Engineer: The target is small ribosomal subunit protein bS6 from a Paracoccaceae bacterium.

Target sequence: MPKYEHVMIARQDLSNMQAEGLVEHFSKVLAENDGNVLDTEYWGLKTMAYKVNKNRKGHYAFIKSEASASAVQEMERLMRLHEDVMRVMTIKVKTHEEGPSVMMGSKQRHREDKPESTPVDDSKSKSGDE

Starting minibinder: GPDDELSDEEKVRAFSQFLRRAERESLEQQPYPIFSFVFDMLGIKSIDIVREGLAIHNAILRAEGEELFTIDEALMEEIIRKLQ

Predicted complex (target, then binder):
């Protein structure tokens, strides 16, 4: 099955939870089209190198997939129609990198060792900045 | 942190690894949108970083006996200018 990597940039005025919900939503779209979502990463609200529709920031999210071209095209079609999605990029790859991307940094790997039953407040991971 | 900006060495390495992982045909068919996105994500603002990453990739291809990968440097510079 072909391998792809996808980057989605969503409107800056969404909450982090809303942006993460978009990633989950489109992961389900791909799965419903017989695609396989291998991993997702939420990179956070980041300053863009250039503005898109007067936005200076966007929520960056990343999806690693194995899917047919038609499944990817359907997900991309729905992403482009979604009012909160500003940009989508898909590239076909030979292999996925193991583990978190460089965009996540080393702290993401340590956080993945924890149970997924974290409290509703995600600030626990941010308290490590202090 | 909020400024998880990559060093130049990290940008070169990440770009080389991207070239290594990407399907060559995808890069050749859609160079502008793909490299625009990659340069934005990695914060690539200098053609020197592109050249260094390509040189690393091509050294590997040469060692494997594979055909070298070429890019249109004028296109890459245009992308960099448009991004900043």
């Amino acid at each position: 099955m072909p391998k792809y990597e996808h980057v989605m940039i969503a409107r800056q005025d969404l909450s982090n939870m809303q942006a993460e919900g978009l990633v989950e939503h489109f992961s389900k779209v791909l799965a419903e089209n017989d695609g396989n979502v291998l991993d997702t990463e939420y990179w956070g609200l980041k300053t863009m190198a250039y503005k898109v529709n007067k936005n200076r920031k966007g929520h960056y999210a990343f999806i690693k997939s194995e899917a047919s071209a038609s499944a990817v095209q359907e997900m991309e079609r729905l992403m482009r129609l979604h009012e909160d999605v500003m940009r989508v990029m898909t590239i076909k790859v030979k292999t996925h990198e193991e583990g978190p991307s460089v965009m996540m940094g080393s702290k993401q790997r340590h956080r993945e060792d924890k149970p997924e039953s974290t409290p509703v407040d995600d600030s626990k991971s941010k308290s490590g900045d202090e | 942190g909020p400024d998880d900006e990559l060093s130049d060495e990290e940008k070169v390495r990440a770009f080389s690894q991207f070239l290594r992982r990407a399907e060559r045909e995808s890069l050749e068919q859609q160079p502008y949108p793909i490299f625009s996105f990659v340069f934005d994500m990695l914060g690539i603002k200098s053609i020197d970083i592109v050249r260094e990453g390509l040189a690393i990739h091509n050294a590997i291809l040469r060692a494997e006996g594979e055909e070298l990968f070429t890019i249109d440097e004028a296109l890459m510079e245009e992308i960099i200018r448009k991004l900043q």

All structures and binding effects here are computed predictions, not measurements.

What does F18D do, in the binder's first helix?

Analyst: Predicted affinity decreases. F18 rests against target I91, whereas aspartate gives up that hydrophobic contact and brings a negative charge near target E97. Both probably hurt.

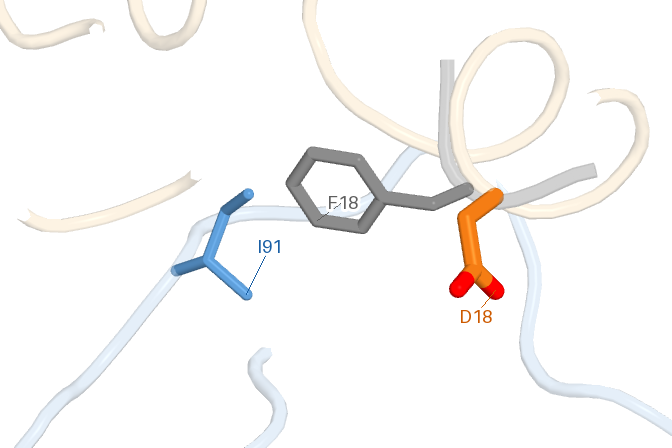
F18D beside target I91, with the old side chain gray, the new one orange and target residues blue. These views use one predicted model apiece and draw its polar contacts as dashes; the text counts only contacts that most of the models share.

Engineer: And F18K together with S26M, in helix 2?

Analyst: That variant ranks far lower. F18 covered target I91 and S26 grazed I91 and K92, but now the binder cannot be placed reliably. Losing the ring may matter again, though neither mutation is isolated.

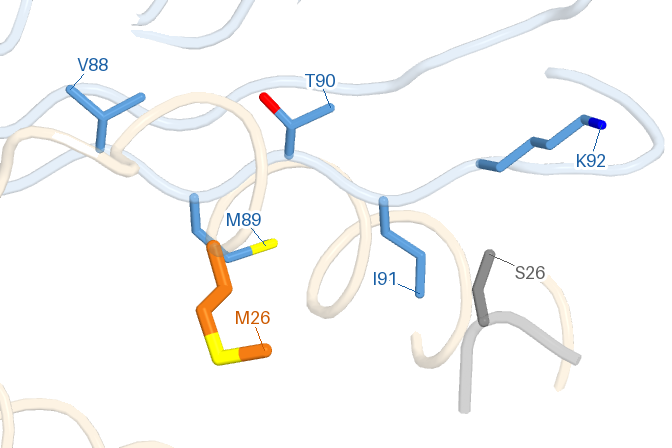
S26M laid onto the earlier design's pose, near target V88 through K92.

Engineer: What about E23D, in the loop between those helices?

Analyst: Predicted affinity increases, making this the best design so far. Aspartate keeps the backbone hydrogen bond and packing with target K92, while shedding glutamate's contacts with V93 and K94. A shorter side chain may sit more comfortably against this strand's end.

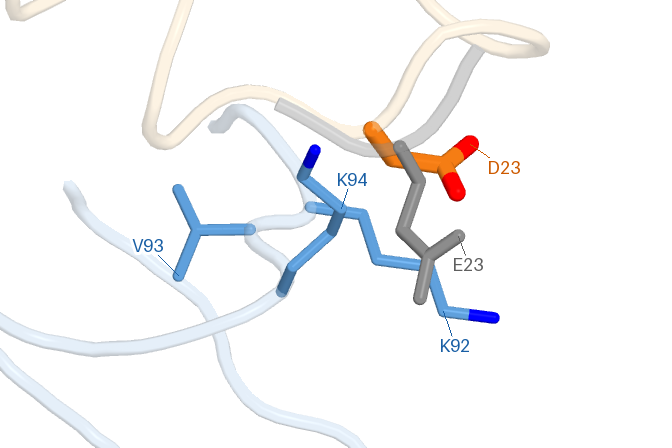
E23D with target K92, V93 and K94.

Engineer: With D23 in place, how does R21G fare?

Analyst: It ranks much lower. The arginine, in helix 1, forms a salt bridge with target E5 and lies against E97. Glycine retains only the backbone bond to target K94, and the binder shifts. Binder Q17 picks up E97, apparently a poor substitute for a positive charge in this acidic patch.

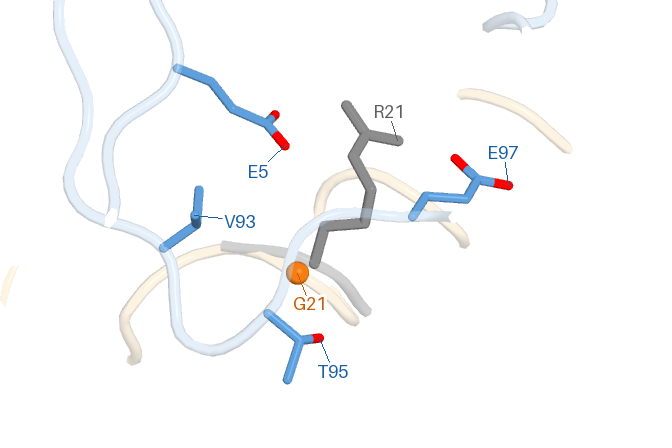
R21G with target E5, V93, T95 and E97.

Engineer: Suppose we combine A14V, R21M and L83I?

Analyst: Predicted affinity decreases sharply, with no dependable pose. Previously, A14 brushed target V102 and L83, in helix 4, lay against target A49 and Y50. Methionine cannot replace R21's salt bridge, a plausible cause, but any of these mutations could contribute.

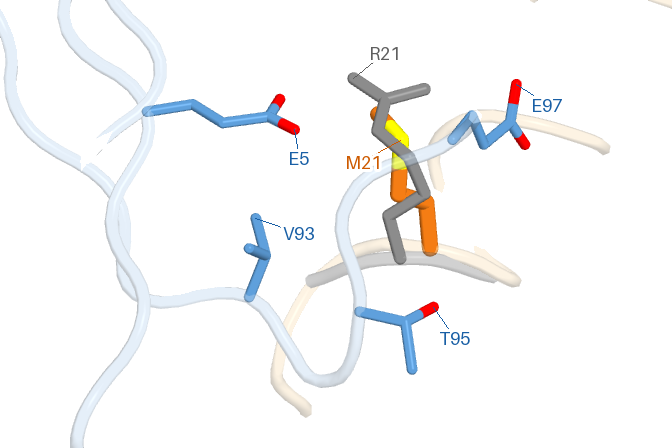
R21M with target E5, V93, T95 and E97.

Engineer: What happens with D4E and F37D?

Analyst: The pair ranks lower. Loop residue 4 goes from no stable contact to skimming target K46 and S106. F37, in helix 2, covered target V7, I9, R87 and M89; aspartate keeps M89 and forms a salt bridge with R87 in a shifted pose. Charge may suit this largely hydrophobic surface poorly.

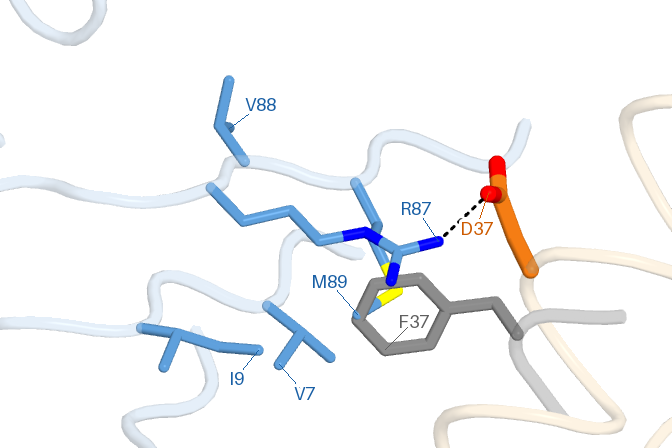
F37D with target V7, I9, R87, V88 and M89.

Engineer: How about E10K with L27R?

Analyst: Predicted affinity shows a large decrease. Position 10, in helix 1, has no lasting target contact either way, and position 27, in helix 2, loses just a faint touch on target I91. The contacts don't explain a drop this big.

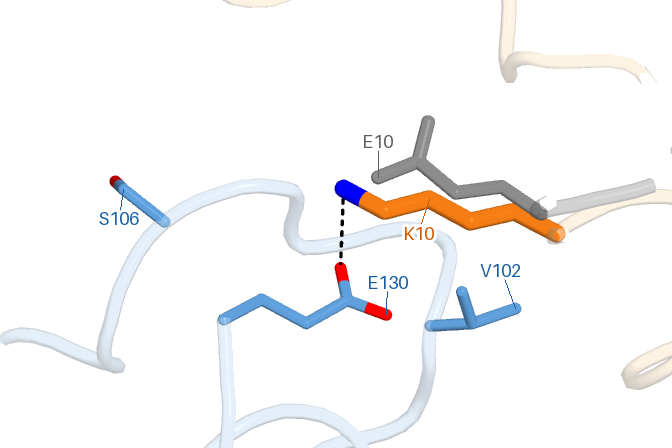
E10K with target V102, S106 and E130.

Engineer: And S26Y with D40Q, both in helix 2?

Analyst: This ranks higher and becomes the best design so far. Where serine hardly reached the target, tyrosine packs against Y4, T90, I91 and K92 and hydrogen-bonds to the T90 backbone. Q40 trades aspartate's bonds to target A49 and Y60 for packing on Y50, and the pose adjusts. The ring's broad coverage looks useful, but the credit belongs to the pair.

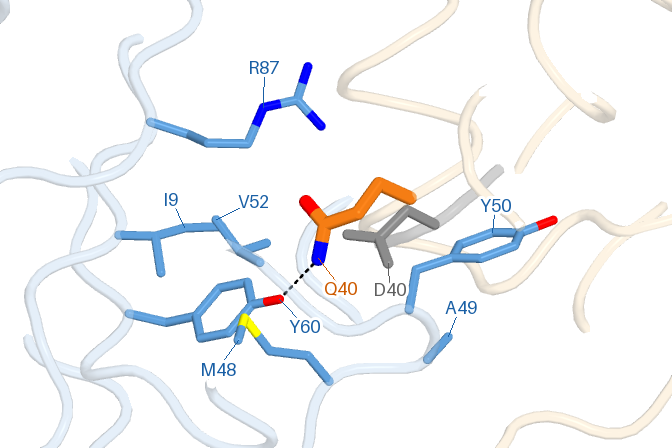
D40Q with target I9, M48, A49, Y50, V52, Y60 and R87.

Engineer: Carrying both forward, what does D4G do?

Analyst: Predicted affinity is essentially unchanged, so D4 stays. Glycine drops the hydrogen bond that D4 now makes to target T47, suggesting that this bond from the binder's N-terminal loop is worth little.

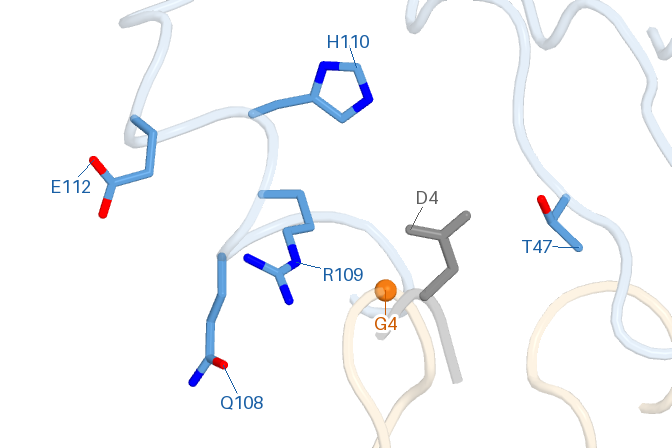
D4G with target T47, Q108, R109, H110 and E112.

Engineer: What if we make Y26Q and Q40M?

Analyst: The variant ranks far lower. Q26 bonds to the backbone of target K92 but loses all the tyrosine's packing, and the binder moves. Since M40 still lies against target Y50, the missing ring is the likelier cause, though that is an inference.

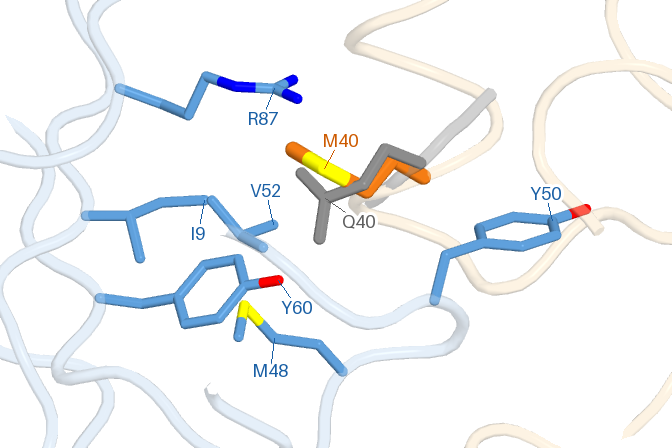
Q40M with target I9, M48, Y50, V52, Y60 and R87.

Engineer: And D4E by itself?

Analyst: It ranks about level and isn't kept. The bond to target T47 gives way to a glancing contact with K107. This tolerance hints that F37D drove the earlier pair's decrease, although the surrounding design has changed.

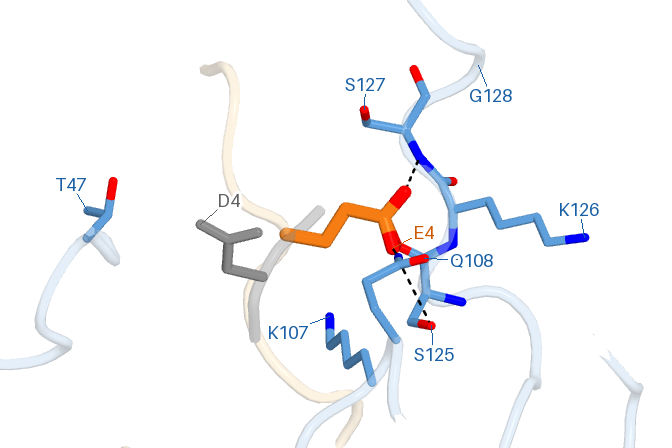
D4E with target T47, K107, Q108 and S125 through G128.

Engineer: What comes of D23A, I44L and K45L, all in loops?

Analyst: Predicted affinity decreases steeply, and the pose becomes uncertain. D23 held target K92, while I44 bonded through its backbone to target Y50 and K45 leaned on that residue. Disturbing both areas may be too much, but the effects can't be separated.

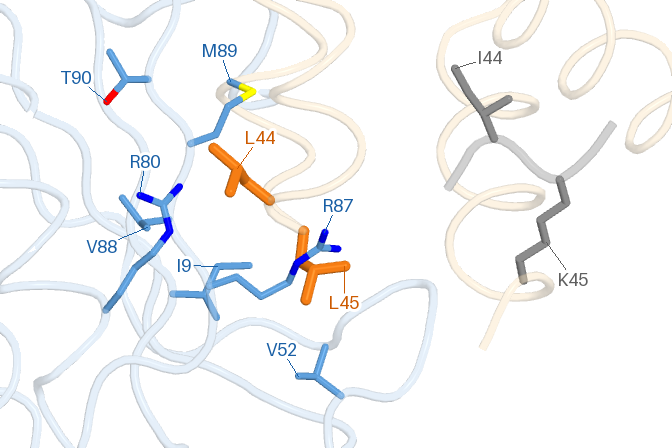
I44L and K45L laid onto the earlier design's pose, with target I9, V52, R80 and R87 through T90.

Engineer: How does D23Y compare?

Analyst: It ranks much lower. Tyrosine keeps the interactions with target K92 and reaches V93 and K94, as glutamate did. But the binder shifts, A22 leaves target I91 and Y26 leaves target Y4. Extra bulk here seems to come at the neighbors' expense.

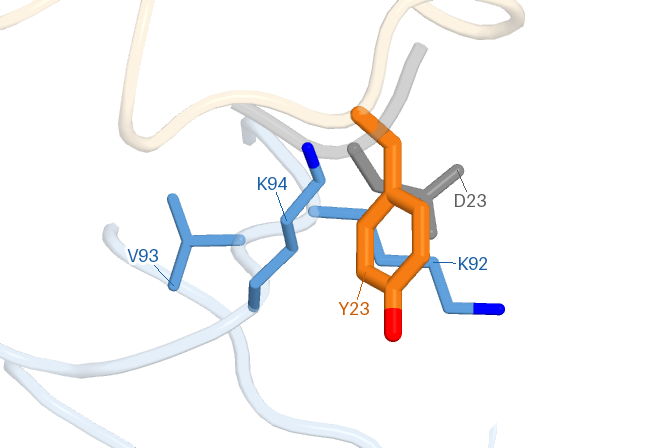
D23Y with target K92, V93 and K94.

Engineer: What about F37S plus I80F?

Analyst: Predicted affinity holds about steady, and neither is kept. Serine retains only target M89 from the ring's broad patch, while position 80, in helix 4, skims target Y50 either way. New bonds from binder Q40 and K45 to the target backbone at A49 and Y50 may compensate. So F37 isn't indispensable, and aspartate's charge may have been the earlier problem.

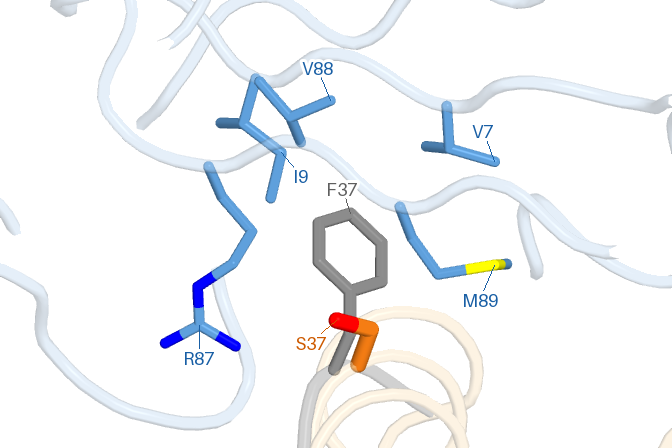
F37S with target V7, I9, R87, V88 and M89.

Engineer: And R21N with M41A?

Analyst: That ranks lower. Asparagine keeps the backbone bond to target K94 but loses arginine's salt bridges, here to both E5 and E97. In helix 2, alanine gives up methionine's packing on target M104 and only brushes Y60 and M103. The pose shifts, and either loss could be responsible.

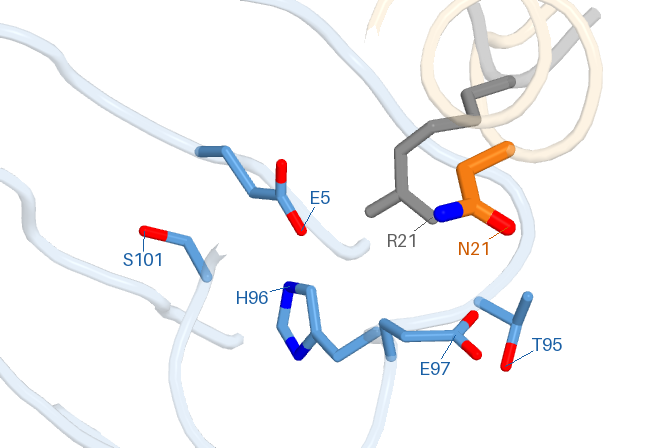
R21N with target E5, T95, H96, E97 and S101.

Engineer: What do P31S, L54A and E66K do together?

Analyst: Predicted affinity increases, giving a new best design so far. These sit in helix 2, helix 3 and a loop, and none contacts the target steadily before or after. Elsewhere, binder I34 gains target M89, M41 regains W43 and Q40 bonds to the Y50 backbone, while R21 and Y26 lose their bonds to the target backbone. The benefit is presumably indirect, and the contacts don't identify its source.

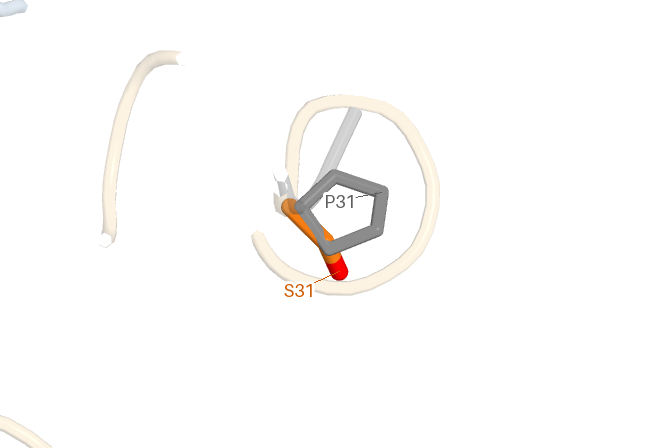
P31S, with no target residue close enough to draw.

Engineer: From there, what about A22G, F39V and M41W?

Analyst: The combination ranks far lower. Positions 22 and 39 remain marginal contacts. M41 fitted against target V7, W43, Y60 and M103; tryptophan leaves V7 and W43 and adds M104. The binder shifts, and Y26 loses packing on target Y4 and T90. The rigid ring may be too large, though glycine and valine could also unsettle the fold.

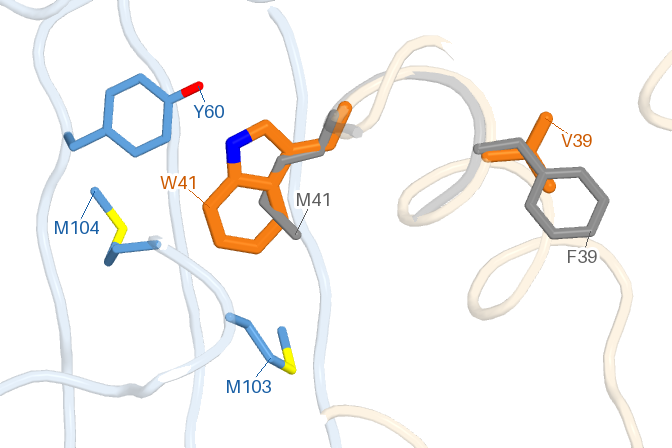
M41W and F39V near target Y60, M103 and M104, with the old binder laid onto the new pose.

Engineer: And Q40Y?

Analyst: Predicted affinity decreases greatly. Tyrosine touches target I9, M48, Y50, V52 and R87, but forfeits glutamine's bond to the Y50 backbone. Bonds from binder S36 to target R87 and from K45 to target A49 also vanish. The ring probably disrupts a polar network worth more than its added packing.

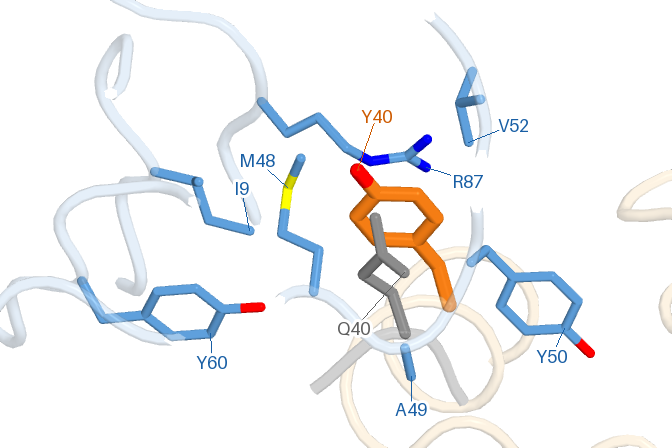
Q40Y with target I9, M48, A49, Y50, V52, Y60 and R87.

Engineer: Which design comes out best overall?

Analyst: The one carrying E23D, S26Y, P31S, D40Q, L54A and E66K. It ranks far above the start, with a confidently predicted interface.

Final sequence: GPDDELSDEEKVRAFSQFLRRADREYLEQQSYPIFSFVFQMLGIKSIDIVREGAAIHNAILRAEGKELFTIDEALMEEIIRKLQ

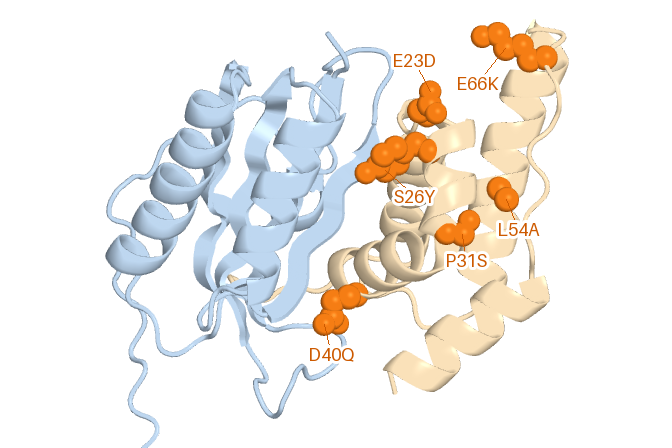
The final complex, with the target pale blue, the binder pale orange and side chains that differ from the start as orange spheres.

Engineer: What does this target want from a binder?

Analyst: The predictions favor hydrophobic cover along the target strand around M89 and I91, supplied by binder F18, Y26, I34 and V38. F37 extends that cover, though serine was tolerated alongside I80F. They also favor arginine at 21 facing target E5 and E97, and a short aspartate at 23 with its backbone bonded to target K92.

Around target A49 and Y50, they favor glutamine at 40, supported by I44 and K45, with a flexible methionine at 41 reaching target V7, W43 and Y60. Position 4 is forgiving.

They argue against negative charge at 18 and probably 37, removing R21's charge, and bulky rings at 23, 40 and possibly 41. Touching more of the target does not by itself raise predicted affinity.